Redesigning a nanobody against a beta flower protein

The target is a 4-fold beta flower domain-containing protein from Bacteroidota.

Target sequence: MKLCLTLMMMFAFSITEAQEISLFNTNGKAVAYIDTVDKDLTIYLWSGKPVAFISGEDVYGFNGKHLGWYAKGIVRDHKGDQVGVTKKATNMYTEYEPYKSSKQYKPYKGHKEYAPYKPYWSTSWSDTDLKIFLLQGTND

Starting nanobody, numbered sequentially along its chain: QVQLVESGGGLVQVGGSLRLSCVVSGSNFALSAVGWYRQAPGKRREMVADILSRRSIKYAGSVKGRFTISRDNAKKTSYLQMNNVKPEDTGVYYCRLLSEDVYWGQGTQVTVSS

This is the structural model for those sequences.
Amino acid sequence: MKLCLTLMMMFAFSITEAQEISLFNTNGKAVAYIDTVDKDLTIYLWSGKPVAFISGEDVYGFNGKHLGWYAKGIVRDHKGDQVGVTKKATNMYTEYEPYKSSKQYKPYKGHKEYAPYKPYWSTSWSDTDLKIFLLQGTND
Amino acid sequence: QVQLVESGGGLVQVGGSLRLSCVVSGSNFALSAVGWYRQAPGKRREMVADILSRRSIKYAGSVKGRFTISRDNAKKTSYLQMNNVKPEDTGVYYCRLLSEDVYWGQGTQVTVSS
Repeated sequence: MKLCLTLMMMFAFSITEAQEISLFNTNGKAVAYIDTVDKDLTIYLWSGKPVAFISGEDVYGFNGKHLGWYAKGIVRDHKGDQVGVTKKATNMYTEYEPYKSSKQYKPYKGHKEYAPYKPYWSTSWSDTDLKIFLLQGTND
Repeated sequence: QVQLVESGGGLVQVGGSLRLSCVVSGSNFALSAVGWYRQAPGKRREMVADILSRRSIKYAGSVKGRFTISRDNAKKTSYLQMNNVKPEDTGVYYCRLLSEDVYWGQGTQVTVSS
């Protein structure tokens, strides 16, 4: 009885912490999210399209292309510029988040590229929008 | 309905130049990435150039310094300027539009002759 109640509380606590973390573009619009329950840490567009996964700090497309890095709530491109941020990692105004579409089926992972060395990380934003940046990982 | 129509292919001498065009209809061209890919007979299709944003343009190593991708959003057109062409540049060149979906043109043949 007490063990089942403790297990339910631990399970409920895990469920409430295991969630979808929104990623915002330079305009404060929710474009994508990280599924923290998924062992791949899959990144989905708001449309439900799976576009990337996170391995350590590396962000890969499902085509195996190395896209950039995710660290301390910031997605960065190969120049070290910000391309996406979590709400916790930014002071900018973030727009209201609409309802997400249902997740689409994940493709098989391609062979990962060799990760390049990290550049100096900047406070500047990339001029490539987060959606287009992530879509690089969906082409073959 | 999205359509991509390539033109400007043909026969070109080694060391010569050729300009390919891709006219896009039925999409928000300005909010899409555009690229050029090529396929030689018996080989896999390979990226030649991608333009993701004004400051994010990628080239295959084999064409860097010789080819230039550009776009005209008002005309919904992408261009591939091919300079100093080599025999290995022979193939069918495809325009690619990247949005939530990927769209391809039917391709235009480029043949480099000596």

All structures and binding outcomes here are computed, and none comes from an experiment.

Problem: How does L31Y+L52G+R96Y compare with the starting nanobody in affinity?

Solution: It is predicted to fall far short, so the starting design remains the current lead. The binder's Leu52, in CDR2, rests against target Ile132 and Gln136, while Leu31 grazes Ile132 and Arg96 has no steady partner. The variant has no reliable placement. Glycine removes the side chain at 52, plausibly costing hydrophobic contact, though either tyrosine could also contribute.

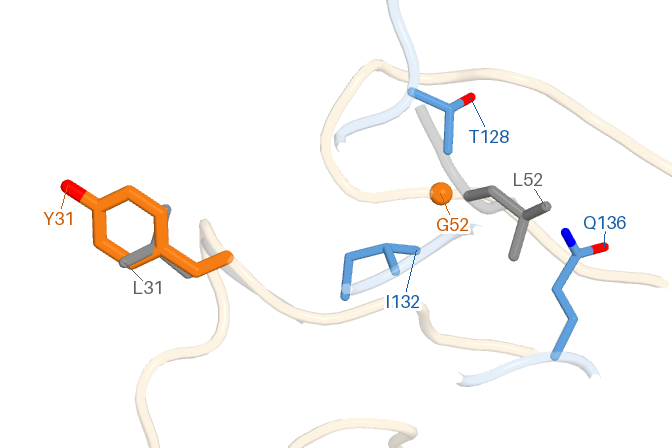
L52G+L31Y overlaid on the earlier pose near target Thr128, Ile132 and Gln136, with old side chains gray, new ones orange and target residues blue. Each close-up shows one of several predicted models, with close polar atoms joined by dashes; some don't hold up in repeat predictions, and the text doesn't count them.

Problem: Does R54Y+V102A leave binding unchanged?

Solution: No, predicted binding goes up, and both replacements are kept. In CDR3, Ala102 brushes target Leu135 and Thr138, where valine made no steady contact. Tyr54 gives up arginine's faint contact with target Asp127, and the binder's Ser53 and Arg55 lose their hydrogen bonds to that aspartate. These contacts do not readily explain the gain.

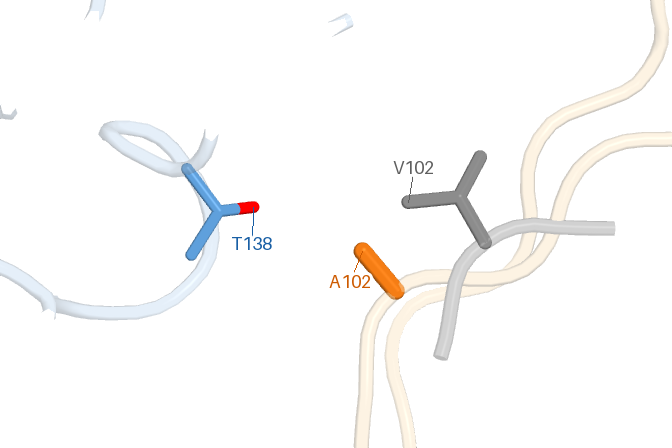
V102A beside target Thr138.

Problem: Does V34I+Y54P strengthen the binder's hold?

Solution: No, modelled binding gets much weaker. Neither Val34 in CDR1 nor Tyr54 in CDR2 steadily touches the target, yet the variant cannot be placed with confidence. The contacts offer no explanation.

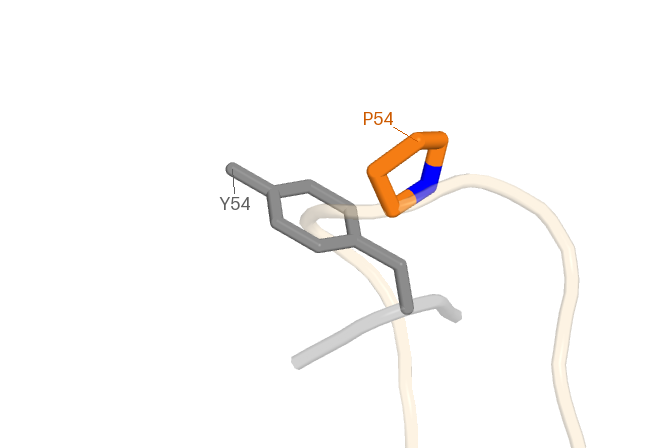
Y54P, with no target residue close enough to draw.

Problem: Is it true that L31K+V34I+Y54P binds more poorly than the current lead?

Solution: No, it is predicted to bind more strongly and becomes the current lead. Pro54 lightly touches target Asp127, and the binder's Ser53 and Arg55 regain their hydrogen bonds to it. Proline may steady the loop, but that alone cannot be enough, since the previous trial includes it too. Only Lys31 separates the two variants, and like Ile34 it has no steady target contact, so the reversal remains unexplained.

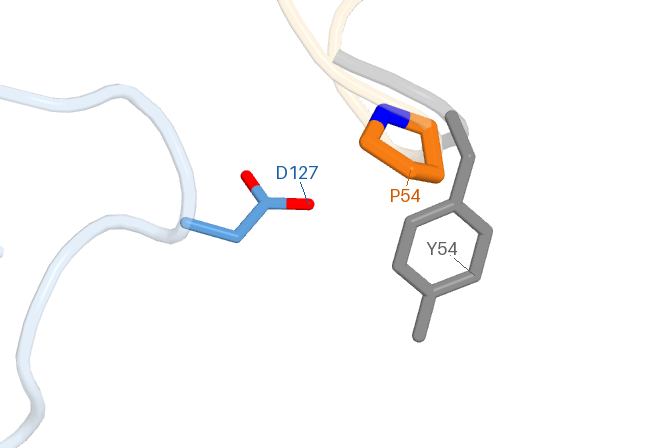
Y54P beside target Asp127.

Problem: How does R96T+D101W compare with the current lead?

Solution: Its computed affinity is far lower. In CDR3, Arg96 now hydrogen bonds to target Thr138, and Asp101 forms a salt bridge with target Lys49. Threonine probably lacks the reach for the first interaction, and tryptophan lacks the charge for the second. No dependable complex emerges.

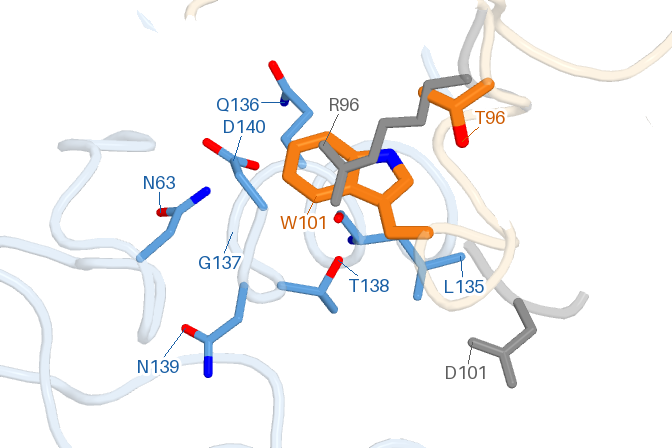
R96T+D101W overlaid on the earlier pose near target Leu135, Thr138 and Asp140.

Problem: Does binding stay the same with L98F+E100F?

Solution: No, predicted binding drops sharply. The binder's Leu98 nestles against Ile132, Leu135 and Gln136 on a target helix, while Glu100 pairs with that helix's Lys131. The replacements remove the pairing charge and add rigid rings that may crowd the helix, although the new arrangement is uncertain.

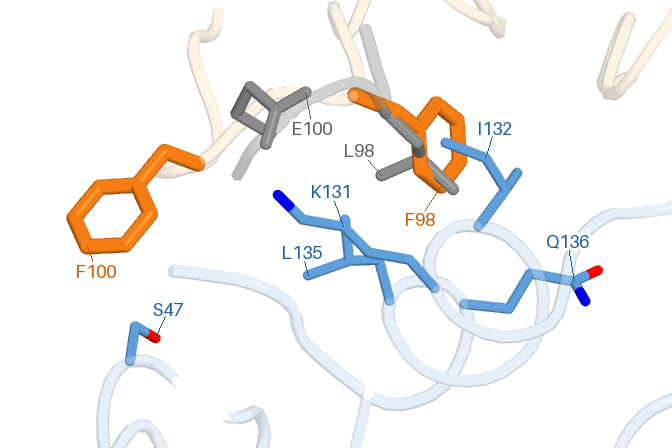
L98F+E100F near target Lys131, Ile132, Leu135 and Gln136.

Problem: Does S53T+L98A+S99F tighten the grip on the target?

Solution: No, the modelled grip is far weaker, with no convincing fit. The binder's Ser53 hydrogen bonds to target Asp127 and Thr128, and threonine keeps the hydroxyl but adds a methyl that may intrude. Alanine at 98 offers the helix less nonpolar surface, while phenylalanine adds bulk where Ser99 only skims it. Any of these could be responsible.

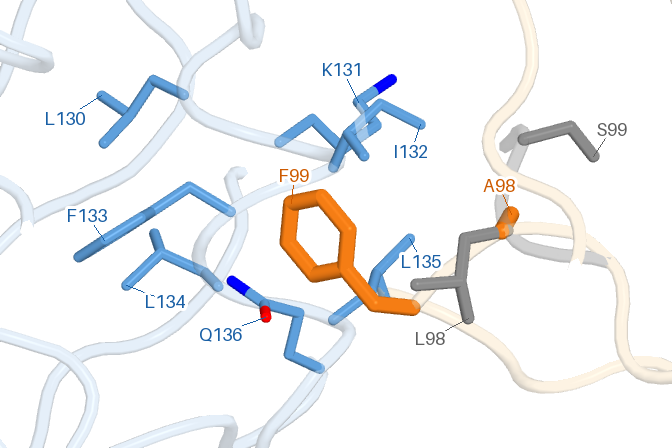
S99F+L98A overlaid on the earlier pose near target Lys131, Ile132 and Leu135.

Problem: Is K31L+A33G+S56N a poorer binder than the current lead?

Solution: No, it is expected to bind more strongly, and all three replacements carry forward. Asn56 hydrogen bonds to target Thr128, which serine only brushed, perhaps because the amide reaches farther. Leu31 gains a light contact with target Ile132, and Gly33 keeps alanine's.

Elsewhere in the binder, Leu52 settles against target Ile132, Ser53 bonds to the backbone of target Thr128, and Lys58 bonds to target His78. Leu98 loses its packing against Ile132, and Asp101 its salt bridge to target Lys49. A better seated CDR2 may outweigh those losses, but no single replacement can take the credit.

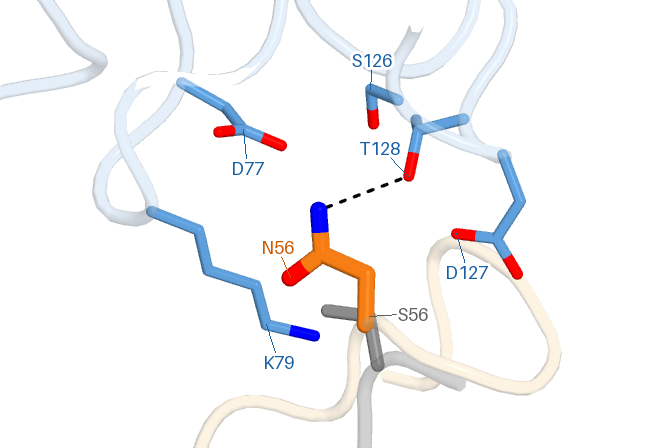
S56N near target Lys79, Asp127 and Thr128.

Problem: Where does P54K+L98S stand against the current lead?

Solution: It falls far behind in predicted affinity, and its position on the target is unresolved. The binder's Leu98 covers target Leu135, a greasy surface that small, polar serine probably suits poorly. Lysine at 54 might attract nearby target Asp127, but it also removes proline's backbone constraint.

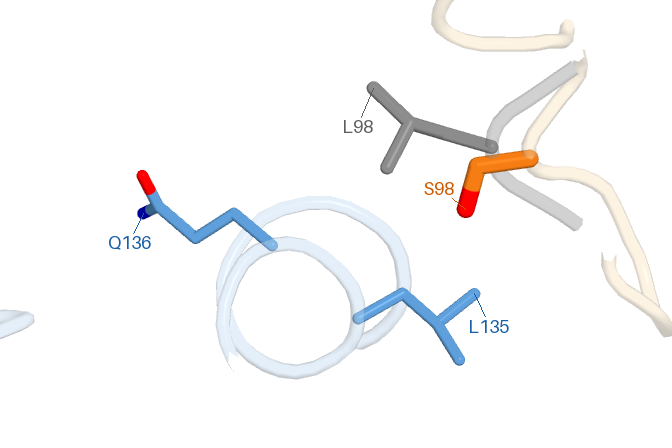
L98S overlaid on the earlier pose near target Leu135 and Gln136.

Problem: Is binding unaffected by R96S+S99P?

Solution: No, computed binding falls steeply, leaving no trustworthy pose. The binder's Arg96 hydrogen bonds to target Thr138 and the backbone of Leu135, a span serine is unlikely to cover. Ser99 only grazes that leucine, but proline in its place could reshape CDR3.

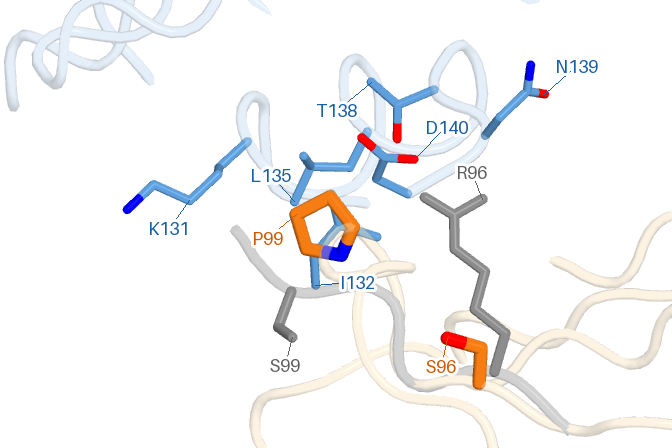
R96S+S99P overlaid on the earlier pose near target Lys131, Leu135 and Thr138.

Problem: Does G33Y+K58H strengthen binding?

Solution: No, predicted binding is much weaker. The binder's Gly33 lies beside target Ile132, where a tyrosine ring may not fit. Histidine at 58 may be too short to keep lysine's hydrogen bond with target His78. Without a reliable structure, both ideas remain tentative.

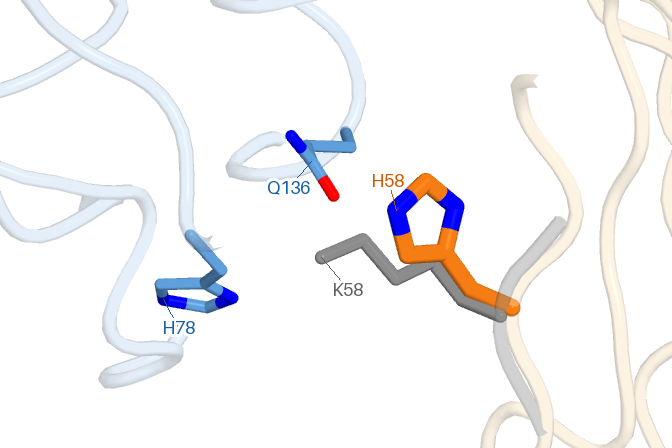
K58H overlaid on the earlier pose near target His78 and Gln136.

Problem: Is it true that L52I+R55L binds less well than the current lead?

Solution: Yes, it is predicted to bind far less well, with no settled placement. Isoleucine branches closer to the backbone than Leu52 and may fit less snugly against target Ile132 and Gln136. The binder's Arg55 lies against target Asp127 and makes backbone hydrogen bonds with it and target Lys79. Leucine removes a positive charge beside the aspartate and could disturb that arrangement.

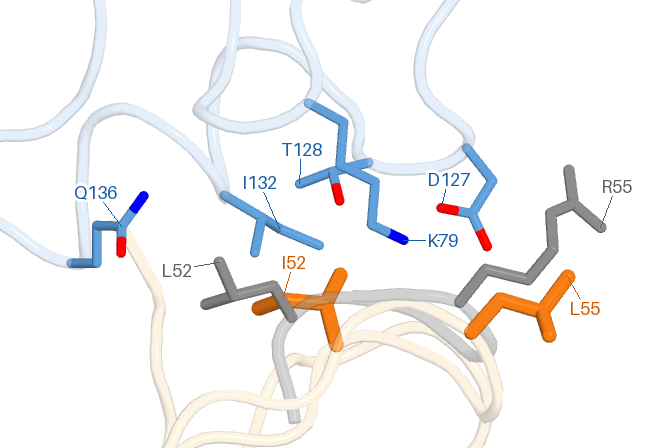
L52I+R55L overlaid on the earlier pose near target Lys79, Asp127 and Ile132.

Problem: How does the affinity of L31Y+L98H+E100D compare?

Solution: It is modelled to lie far below the current lead's, and the new contacts are uncertain. The binder's Glu100 touches target Leu45, hydrogen bonds to Ser47 and pairs with Lys131. Aspartate keeps the charge but may not reach these partners. His98 brings polarity to target Leu135, and Tyr31 adds bulk near target Ile132, so the cause could be shared.

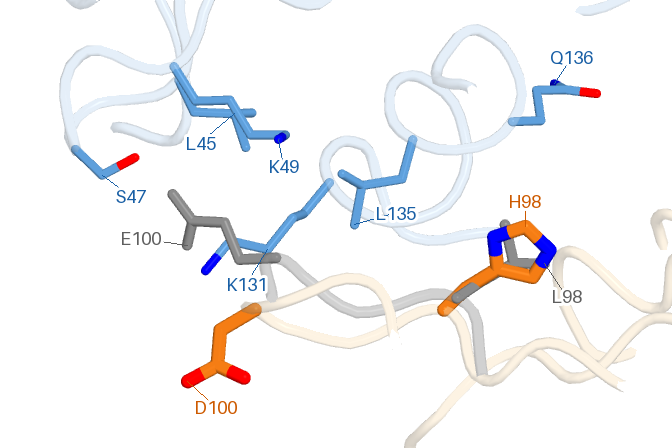
E100D+L98H overlaid on the earlier pose near target Ser47, Lys131 and Leu135.

Problem: Does G33I+R55D+R96N leave binding where it is?

Solution: No, predicted binding goes down heavily, and no clear complex forms. Asp55 could be repelled by target Asp127, against which arginine rests. Asn96 probably cannot reach arginine's partners, target Leu135 and Thr138, and Ile33 may crowd target Ile132.

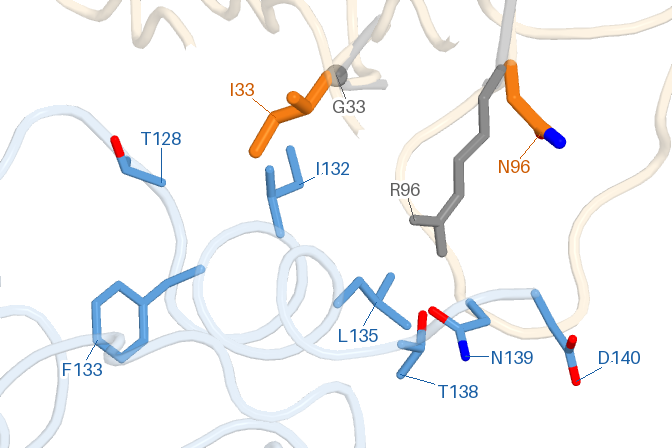
R96N+G33I overlaid on the earlier pose near target Ile132, Leu135 and Thr138.

Problem: Does S32N+S53L+P54T give a firmer hold?

Solution: No, the computed hold is much weaker and its geometry doubtful. Leucine lacks the hydroxyl that Ser53 offers target Asp127 and Thr128, a likely cost. The binder's Ser32 and Pro54 only skim target Ile132 and Asp127, respectively, but replacing them could alter the loops.

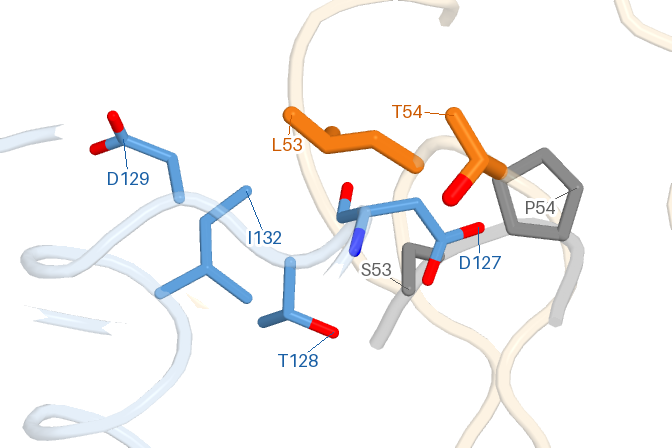
S53L+P54T overlaid on the earlier pose near target Asp127 and Thr128.

The best design comes from the eighth trial. It carries A33G+V34I+R54P+S56N+V102A relative to the start and is predicted to bind far better, with a confidently modelled interface.

Final sequence: QVQLVESGGGLVQVGGSLRLSCVVSGSNFALSGIGWYRQAPGKRREMVADILSPRNIKYAGSVKGRFTISRDNAKKTSYLQMNNVKPEDTGVYYCRLLSEDAYWGQGTQVTVSS

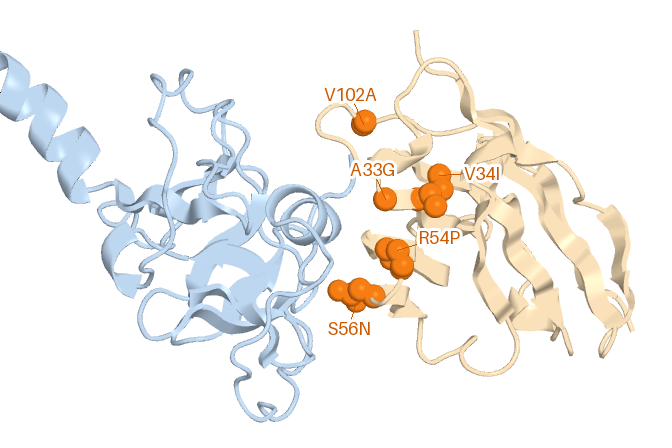
The final complex, with the target pale blue, the binder pale orange and side chains that differ from the start as orange spheres.

The predictions favor a binder that grips this target with CDR2 and CDR3. In CDR2, that means leucine at 52 against target Ile132 and Gln136, compact hydrogen bonding side chains at 53 and 56 for the loop bearing target Asp127 and Thr128, arginine at 55 beside that aspartate, and lysine at 58 reaching target His78. In CDR3, they favor a long hydrogen bond donor at 96 for target Thr138, leucine at 98 on target Leu135, and glutamate at 100 for target Ser47 and Lys131, with a small Ala102 resting against target Asp140.

They disfavor variants that add bulk at 33 or 53, shorten Arg96 or Glu100, remove the positive charge at 55, or exchange the leucines at 52 and 98. Those replacements all come in combination with others, so each warning is an inference.